The target is a bifunctional adenosylcobinamide kinase/adenosylcobinamide-phosphate guanylyltransferase from Bacillota.

Target sequence: MHLIIGGKGQGKLRYALSLGFTQEDVARSLPTNKPILYGLQTLTREDPALTAADIPDCIVICDELGCGVVPMGYEDRAWRERTGRLLCDLAAKAARVDRVFCGIPMRLK

Starting nanobody, numbered sequentially along the chain: QVQLQESGGGLVQAGGSLRLSCAASGIIGSFSFMAWYRQTPGKQRERIAIIGRDGGANYVDSVKGRFTISRDDAKNTMYLQMNSLIPEDTAVYYCNLLPIPPPRPTEFWGRGTQVTVSS

The predicted pose of the binder on its target:
Amino acid sequence: MHLIIGGKGQGKLRYALSLGFTQEDVARSLPTNKPILYGLQTLTREDPALTAADIPDCIVICDELGCGVVPMGYEDRAWRERTGRLLCDLAAKAARVDRVFCGIPMRLK
Amino acid sequence: QVQLQESGGGLVQAGGSLRLSCAASGIIGSFSFMAWYRQTPGKQRERIAIIGRDGGANYVDSVKGRFTISRDDAKNTMYLQMNSLIPEDTAVYYCNLLPIPPPRPTEFWGRGTQVTVSS
């Protein structure tokens, strides 16, 4: 698994495509056989029971949540917590983790 | 460096079958995906199939249901089983590994293997 994280709008998908992939390789929902799963944070909102076992061995792209102001509502806070915990689980099993900041990928693992 | 060797091409009658092989040598541990491409004269090289480490495969519509990609990581080898071949499948077939790290270094392409399908 190759996990790609970073803030919204930091260029994560452009980085993933630069690795030799096209828009045809991008899935936004599960299940998928496509090489890139984009928008994991949206999937965690839609399915609160989503776990690391549900995520295929591919390039996984997720927004970092929890940088900045704490959400006003319980549901947004629970969502941020679920997504953060899932990212920790995925990062532990991933062969590679990159963080994209201002379009610059930095290898974390 | 990684080197790629395609084999298994040849002349076959329409409706026939071929099995292509792609042997990779060198360090391949950073490549999560393996893919088959084909090129006809005067056209750009087209990716027709891709497979991940978990065996998840994806195909272009023109070959779906007829071609099967597989990989054997113990042998550093990928295969393309081509069934129900048609004259439009005539091309040079290439394999490659993904991802290609940025900045984009020279892509590693072998000589390919010619597949010719006669009517």
């Amino acid at each position: 698994m190759h996990l790609i994280i970073g803030g919204k709008g930091q260029g994560k998908l452009r980085y993933a495509l630069s690795l030799g992939f096209t828009q045809e390789d991008v899935a936004r929902s599960l299940p998928t056989n496509k090489p890139i799963l984009y928008g994991l944070q949206t999937l965690t909102r839609e399915d609160p029971a989503l776990t690391a076992a549900d995520i295929p061995d591919c390039i996984v792209i997720c927004d970092e949540l929890g940088c900045g102001v704490v959400p006003m509502g319980y549901e947004d806070r629970a969502w941020r917590e679920r997504t953060g915990r899932l990212l920790c689980d995925l990062a532990a099993k991933a062969a590679r983790v990159d963080r994209v900041f201002c379009g610059i990928p930095m290898r974390l693992k | 460096q990684v080197q790629l060797q395609e084999s298994g091409g040849g002349l076959v009658q329409a409706g026939g079958s071929l099995r292509l092989s792609c042997a990779a040598s060198g360090i391949i541990g950073s490549f999560s995906f393996m893919a088959w491409y084909r090129q006809t004269p005067g056209k750009q090289r087209e990716r027709i199939a891709i497979i991940g480490r978990d065996g998840g495969a994806n195909y272009v519509d023109s070959v779906k249901g007829r071609f099967t990609i597989s990989r054997d990581d113990a042998k550093n080898t990928m295969y393309l089983q081509m069934n129900s071949l048609i004259p439009e499948d005539t091309a040079v077939y290439y394999c490659n590994l993904l991802p290609i790290p940025p900045p984009r270094p020279t892509e590693f392409w072998g000589r390919g293997t010619q597949v010719t399908v006669s009517s």

All structures and binding outcomes here are computed from models of the target and binder together, and none is measured.

The first trial changes the binder's Arg53 to Tyr in CDR2, where the arginine only grazes the target's Asp57. The variant is a much poorer predicted binder than the starting design, which serves as the baseline. It has no reliable modeled pose. A positive charge near Asp57 may matter more than the faint contact suggests, or a rigid ring may not fit.

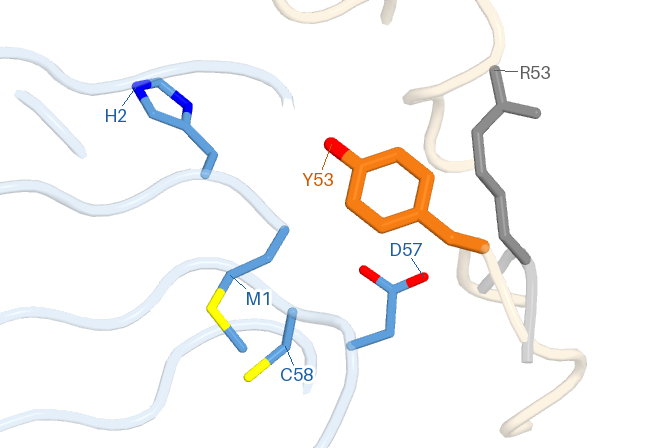
Arg53 to Tyr, laid onto the baseline pose near target Met1, His2, Asp57 and Cys58, with the old side chain in gray, the new one in orange and target residues in blue. In every panel, a dashed line is a polar contact in that particular model; the discussion ignores those that don't recur across predictions.

Next comes Leu98 to Asn in CDR3, where the leucine rests against the target's Gly20 and Phe21. By the score, this design is inferior, and its placement on the target is uncertain. A shorter, polar amide is probably a weak substitute for hydrocarbon beside a phenyl ring.

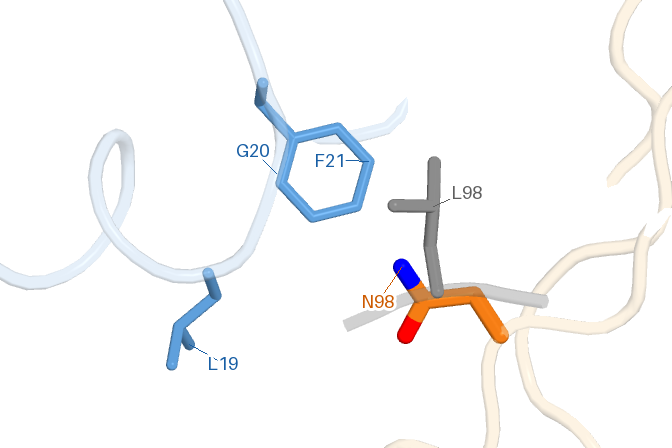
Leu98 to Asn, with target Leu19, Gly20 and Phe21.

Another trial pairs Gly56 to Thr with Leu98 to Gln. The binder's Gly56, in CDR2, brushes target Asn33, while Leu98 covers Gly20 and Phe21. The result is a far poorer predicted binder with no dependable pose. Glutamine again puts an amide at a greasy contact, and threonine restricts a flexible backbone, so either could be responsible.

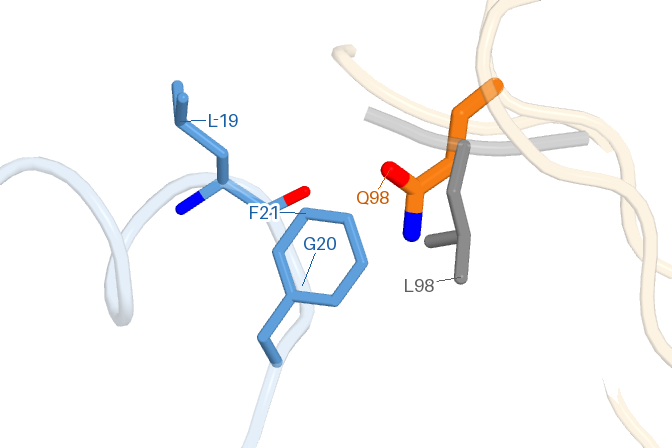
Leu98 to Gln, laid onto the baseline pose beside target Leu19, Gly20 and Phe21.

Gly56 to Gln is then combined with Pro99 to Phe. The glycine lies at the edge of target Asn33, and the CDR3 proline leans on target Leu19. This pair is greatly inferior by the score, and the model cannot place it with confidence. Added bulk at either site could be the trouble, but the two effects cannot be separated.

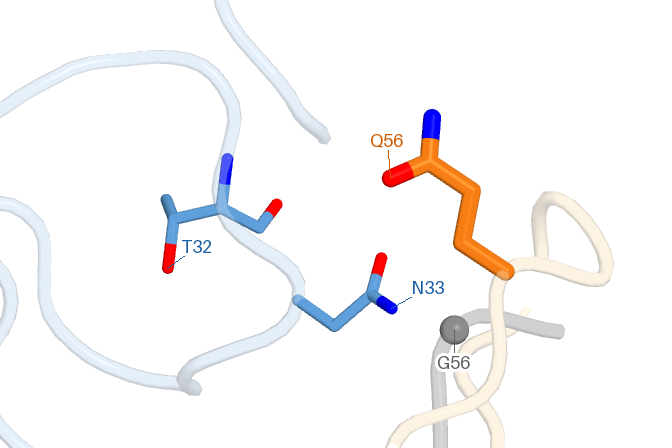
Gly56 to Gln, with target Thr32 and Asn33.

Pro99 to Phe appears again, now with Phe33 to Leu. The binder's Phe33, in CDR1, nestles against the target's Phe21, Pro35 and Cys58, and Pro99 meets Leu19. Together the mutations make a much poorer predicted binder, without a settled pose. Leucine is hydrophobic but lacks the broad, flat face that suits a neighboring ring and proline. That is a plausible cost, though the change at 99 may contribute too.

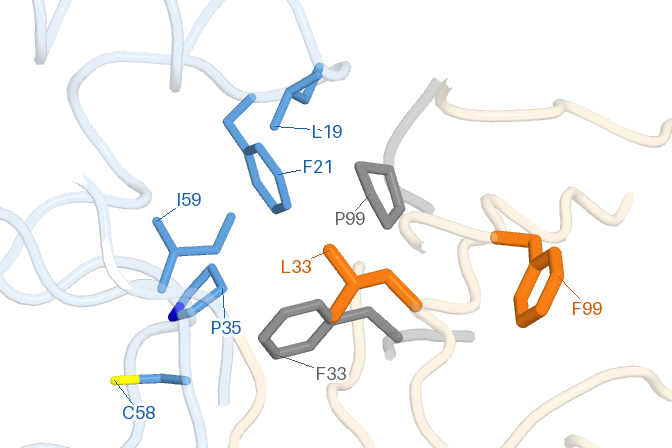
Phe33 to Leu and Pro99 to Phe, with target Leu19, Phe21, Pro35, Cys58 and Ile59.

The following trial joins Phe33 to Leu with Asp54 to Arg. Besides the ring's contacts with target Phe21, Pro35 and Cys58, this involves a hydrogen bond from Asp54, in CDR2, to the backbone of target Asp57. The variant is far inferior by the score and yields no trustworthy complex. Arginine might seem a natural partner for an aspartate, but the existing bond is to backbone, and a long cation is unlikely to reproduce it. Loss of the ring is an equally possible cause.

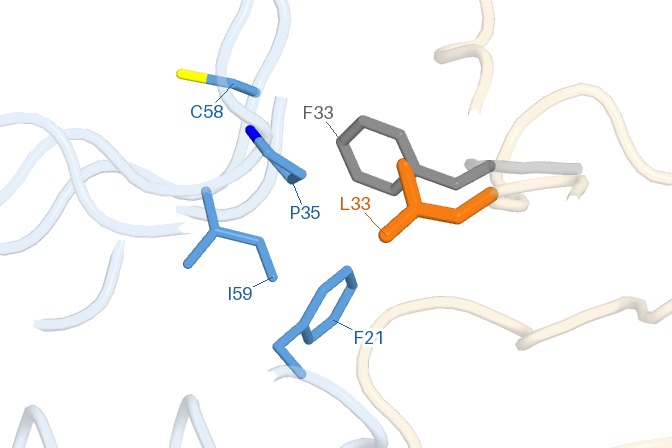
Phe33 to Leu, laid onto the baseline pose among target Phe21, Pro35, Cys58 and Ile59.

Pro102 to Ser alters a CDR3 residue that sits against Tyr15 and Leu19 on a target helix. This single mutation gives a much poorer predicted binder, with no convincing pose. Serine offers less nonpolar surface and frees a backbone that proline holds in place, and both changes could unsettle the loop.

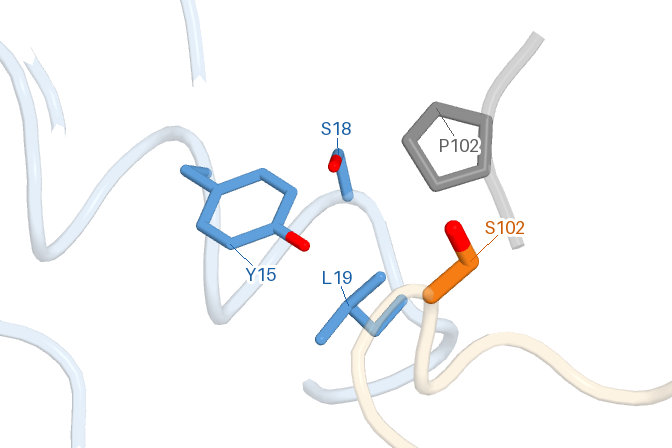
Pro102 to Ser, laid onto the baseline pose near target Tyr15, Ser18 and Leu19.

Arg53 to Trp returns to the binder residue that skims target Asp57. By the score, the design is far inferior, and its pose is unresolved. Both aromatic replacements have now fared badly on their own, which suggests a need for arginine's charge or flexibility. Its slight contact does not explain so large an effect.

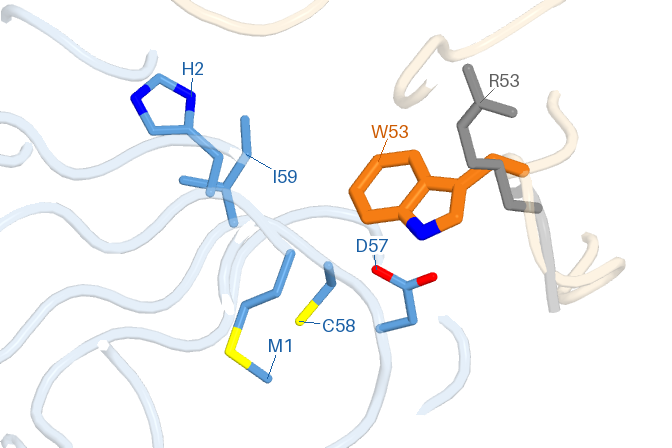
Arg53 to Trp, laid onto the baseline pose near target His2, Asp57, Cys58 and Ile59.

With Ala57 to Val, the mutation falls on a CDR2 residue in marginal contact with target Asn33. The variant is about level with the baseline as a predicted binder and is not kept. Valine touches Asn33 just as lightly, so its extra carbons apparently find little to do.

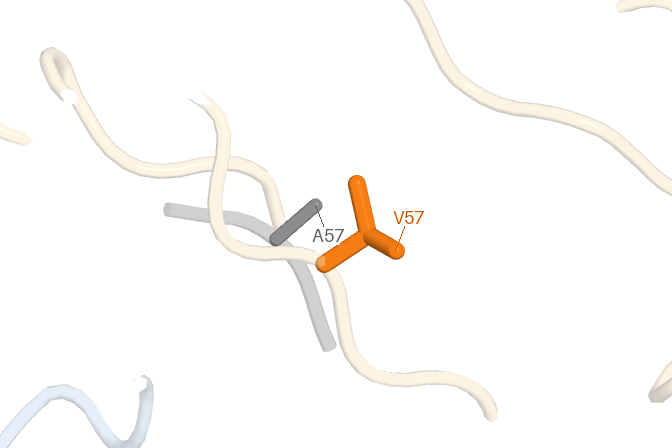
Ala57 to Val, with no target residue close enough to be drawn.

Leu98 to Met again replaces the binder side chain lying on target Gly20 and Phe21. It produces a poorer predicted binder that the model does not dock reliably. Since methionine is nonpolar, polarity cannot account for every loss here. Leucine's branched shape and greasy surface probably both count.

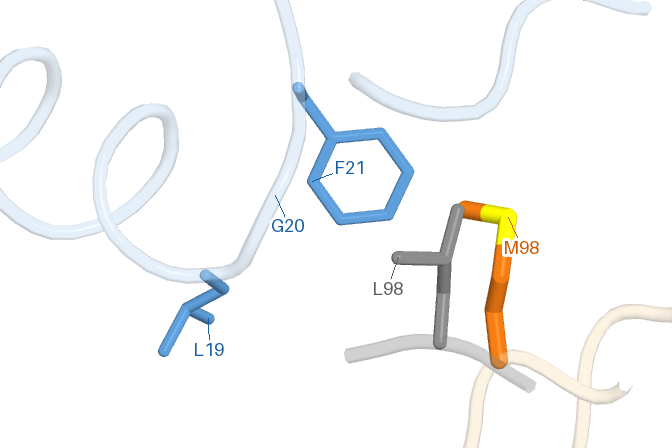
Leu98 to Met, with target Leu19, Gly20 and Phe21.

Phe33 to Tyr and Leu98 to Ile are tried together. Both original binder residues contact target Phe21, with Phe33 also reaching Pro35 and Cys58, and Leu98 reaching Gly20. The combination is greatly inferior by the score and has no well-defined pose. An added hydroxyl and a shifted branch point are small changes, so this patch may demand a close fit, although the trial cannot say which one it rejects.

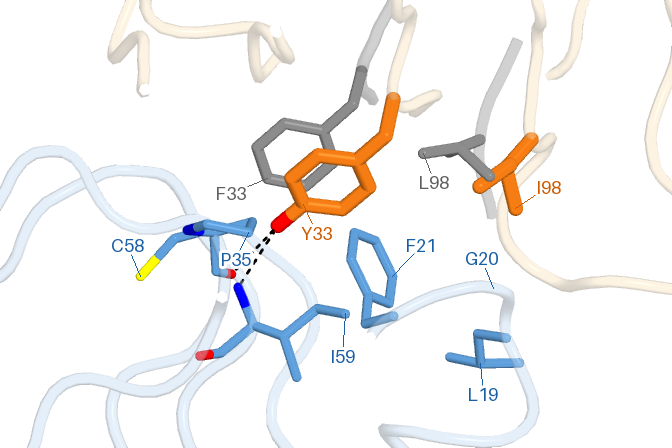
Phe33 to Tyr and Leu98 to Ile, with target Leu19, Gly20, Phe21, Pro35, Cys58 and Ile59.

The next trial makes Gly52 to Arg in CDR2 and Pro105 to Ile in CDR3. Neither original residue has a consistent contact with the target. This design is a much better predicted binder, and it becomes the baseline with both mutations. Arg52 hydrogen bonds to the backbone of target Thr32 and Lys34 and lies against Asn33, Pro56 and Cys58. Elsewhere, the binder's Phe33 picks up target Ile59 and its Ile50 meets Pro35, while Ile105 has no persistent contact in this model. Arginine suits such a site because its tip can donate hydrogen bonds to loop carbonyls while its long stem fills the space between loops. It is the likelier source of the gain, but it is not tested alone.

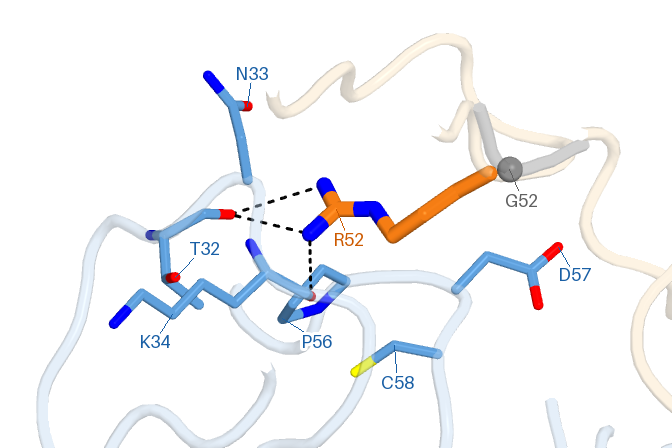
Gly52 to Arg, with target Thr32, Asn33, Lys34, Pro56, Asp57 and Cys58.

On this baseline, Pro99 to Gln replaces the CDR3 proline that leans on target Leu19. The variant is superior by the score and is carried forward. Gln99 makes no lasting contact itself, but its neighbors gain some: Ile100 with target Ile59, Pro101 with Ala95, and Pro102 with Arg107. Removing the proline's constraint may let the loop settle differently. The earlier phenylalanine variants also removed it, but they had a bulkier replacement, a second mutation and no Arg52, so they are not a clean comparison.

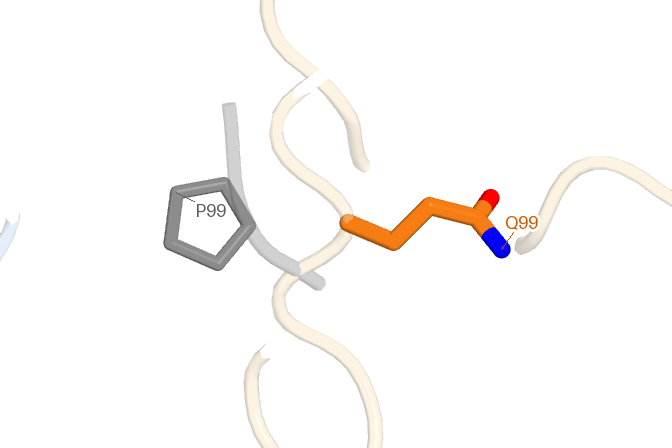
Pro99 to Gln, with the previous binder laid onto the new pose and no target residue close enough to be drawn.

Arg104 to Glu reverses the charge of a CDR3 residue on the fringe of target Arg96. By the score, the design is essentially unchanged, and the baseline stays. Glu104 remains only lightly in touch with Arg96, and the binder's Pro101 loses its contact with Ala95. Opposite charges look attractive, but no salt bridge appears, perhaps because the position is too peripheral.

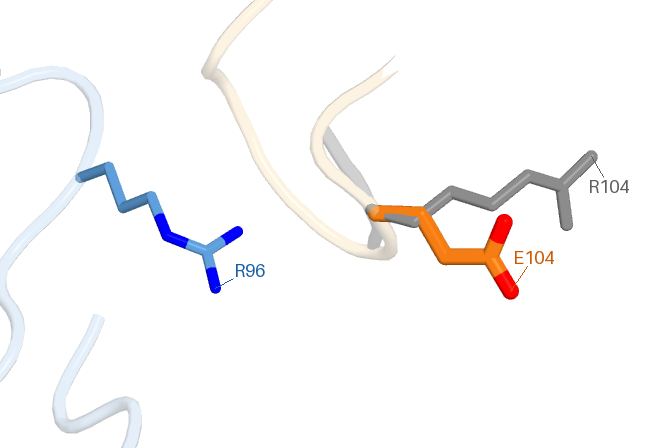
Arg104 to Glu, with target Arg96.

Phe33 to Val is then tested with Gly56 to Val. In the current baseline, the binder's Phe33 sits against target Phe21, Pro35 and Ile59, and Gly56 just reaches Asn33. The outcome is a far poorer predicted binder whose pose is unclear. Valine is probably too small to span the ring's patch, and it may also strain the backbone at 56.

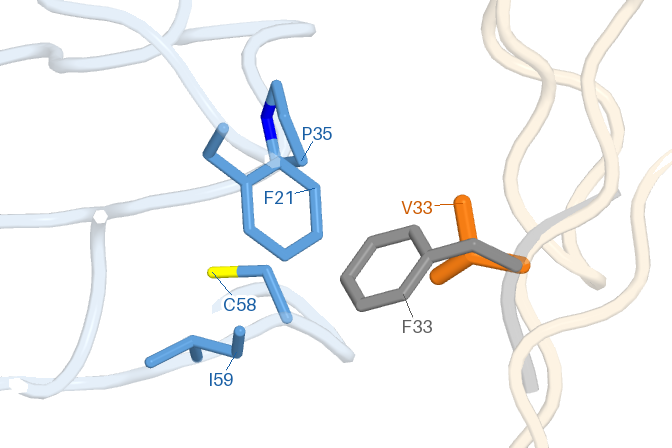
Phe33 to Val, with target Phe21, Pro35, Cys58 and Ile59.

Arg52 to Gly comes paired with Pro103 to Arg. The binder's Arg52 bonds to the backbone of target Thr32 and Lys34 and contacts Asn33, Pro56 and Cys58, while Pro103 in CDR3 grazes Arg96 and Arg107. The variant is far inferior by the score. Gly52 holds none of those contacts, and Arg103 still only brushes the two target arginines. The binder's Phe31 gains Ile59, Pro101 loses Ala95, and Pro102 trades its packing on Arg107 for a backbone hydrogen bond. The drop despite keeping Ile105 supports a major role for Arg52, though placing a positive charge near two others could also hurt.

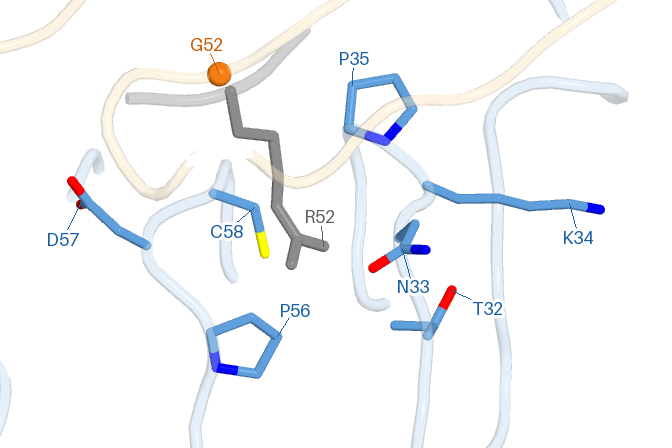
Arg52 to Gly, with target Thr32, Asn33, Lys34, Pro35, Pro56, Asp57 and Cys58.

Ser30 to Thr changes a CDR1 residue with no regular target contact. It is neither a better nor a poorer predicted binder to any real extent, and it is not adopted. Thr30 also stays off the target, so the added methyl seems to make little difference.

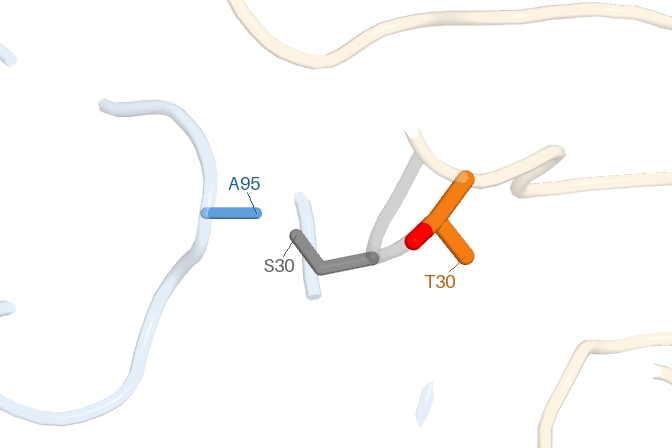
Ser30 to Thr, with target Ala95.

The best design overall carries Gly52 to Arg, Pro99 to Gln and Pro105 to Ile. It is a much better predicted binder than the starting nanobody, and its interface is modeled with confidence.

Its sequence is: QVQLQESGGGLVQAGGSLRLSCAASGIIGSFSFMAWYRQTPGKQRERIAIIRRDGGANYVDSVKGRFTISRDDAKNTMYLQMNSLIPEDTAVYYCNLLQIPPPRITEFWGRGTQVTVSS

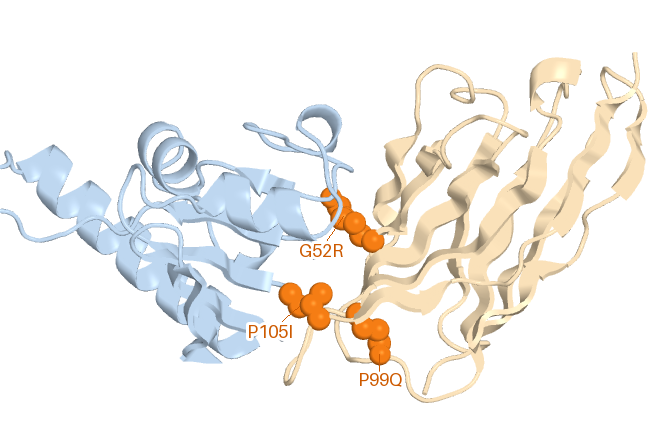
The whole final complex, with the target in pale blue, the binder in pale orange and the side chains that differ from the start as orange spheres.

Against this target, the predictions favor close nonpolar packing around its Phe21, Pro35 and Ile59. The binder's Phe33 reaches all three, supported by Leu98 on Phe21 and Ile50 on Pro35. Leucine at 98 outperforms both asparagine and methionine. Every variant lacking Phe33 fares much worse, though each also carries a second mutation.

Beside that patch, the models favor side chains that hydrogen bond to the target's loop backbone: Arg52 to Thr32 and Lys34, and Asp54 to Asp57. The framework's Arg47 adds a salt bridge to target Asp25, which no trial tests.

In CDR3, the predictions prefer glutamine to proline at 99, with nonpolar residues making the contacts. In the final model, Ile100 lies on target His2, Ile59 and Arg96, Pro101 on Ala95, Pro102 on Arg107, and Ile105 on Leu19 and Arg96.

The modeled results argue against aromatics at binder position 53, serine at 102 and giving up Arg52. They also suggest caution in replacing Gly56, although it is only ever changed in pairs. The peripheral mutations tried at 30, 57 and 104, including an apparent charge match, bring no predicted gain.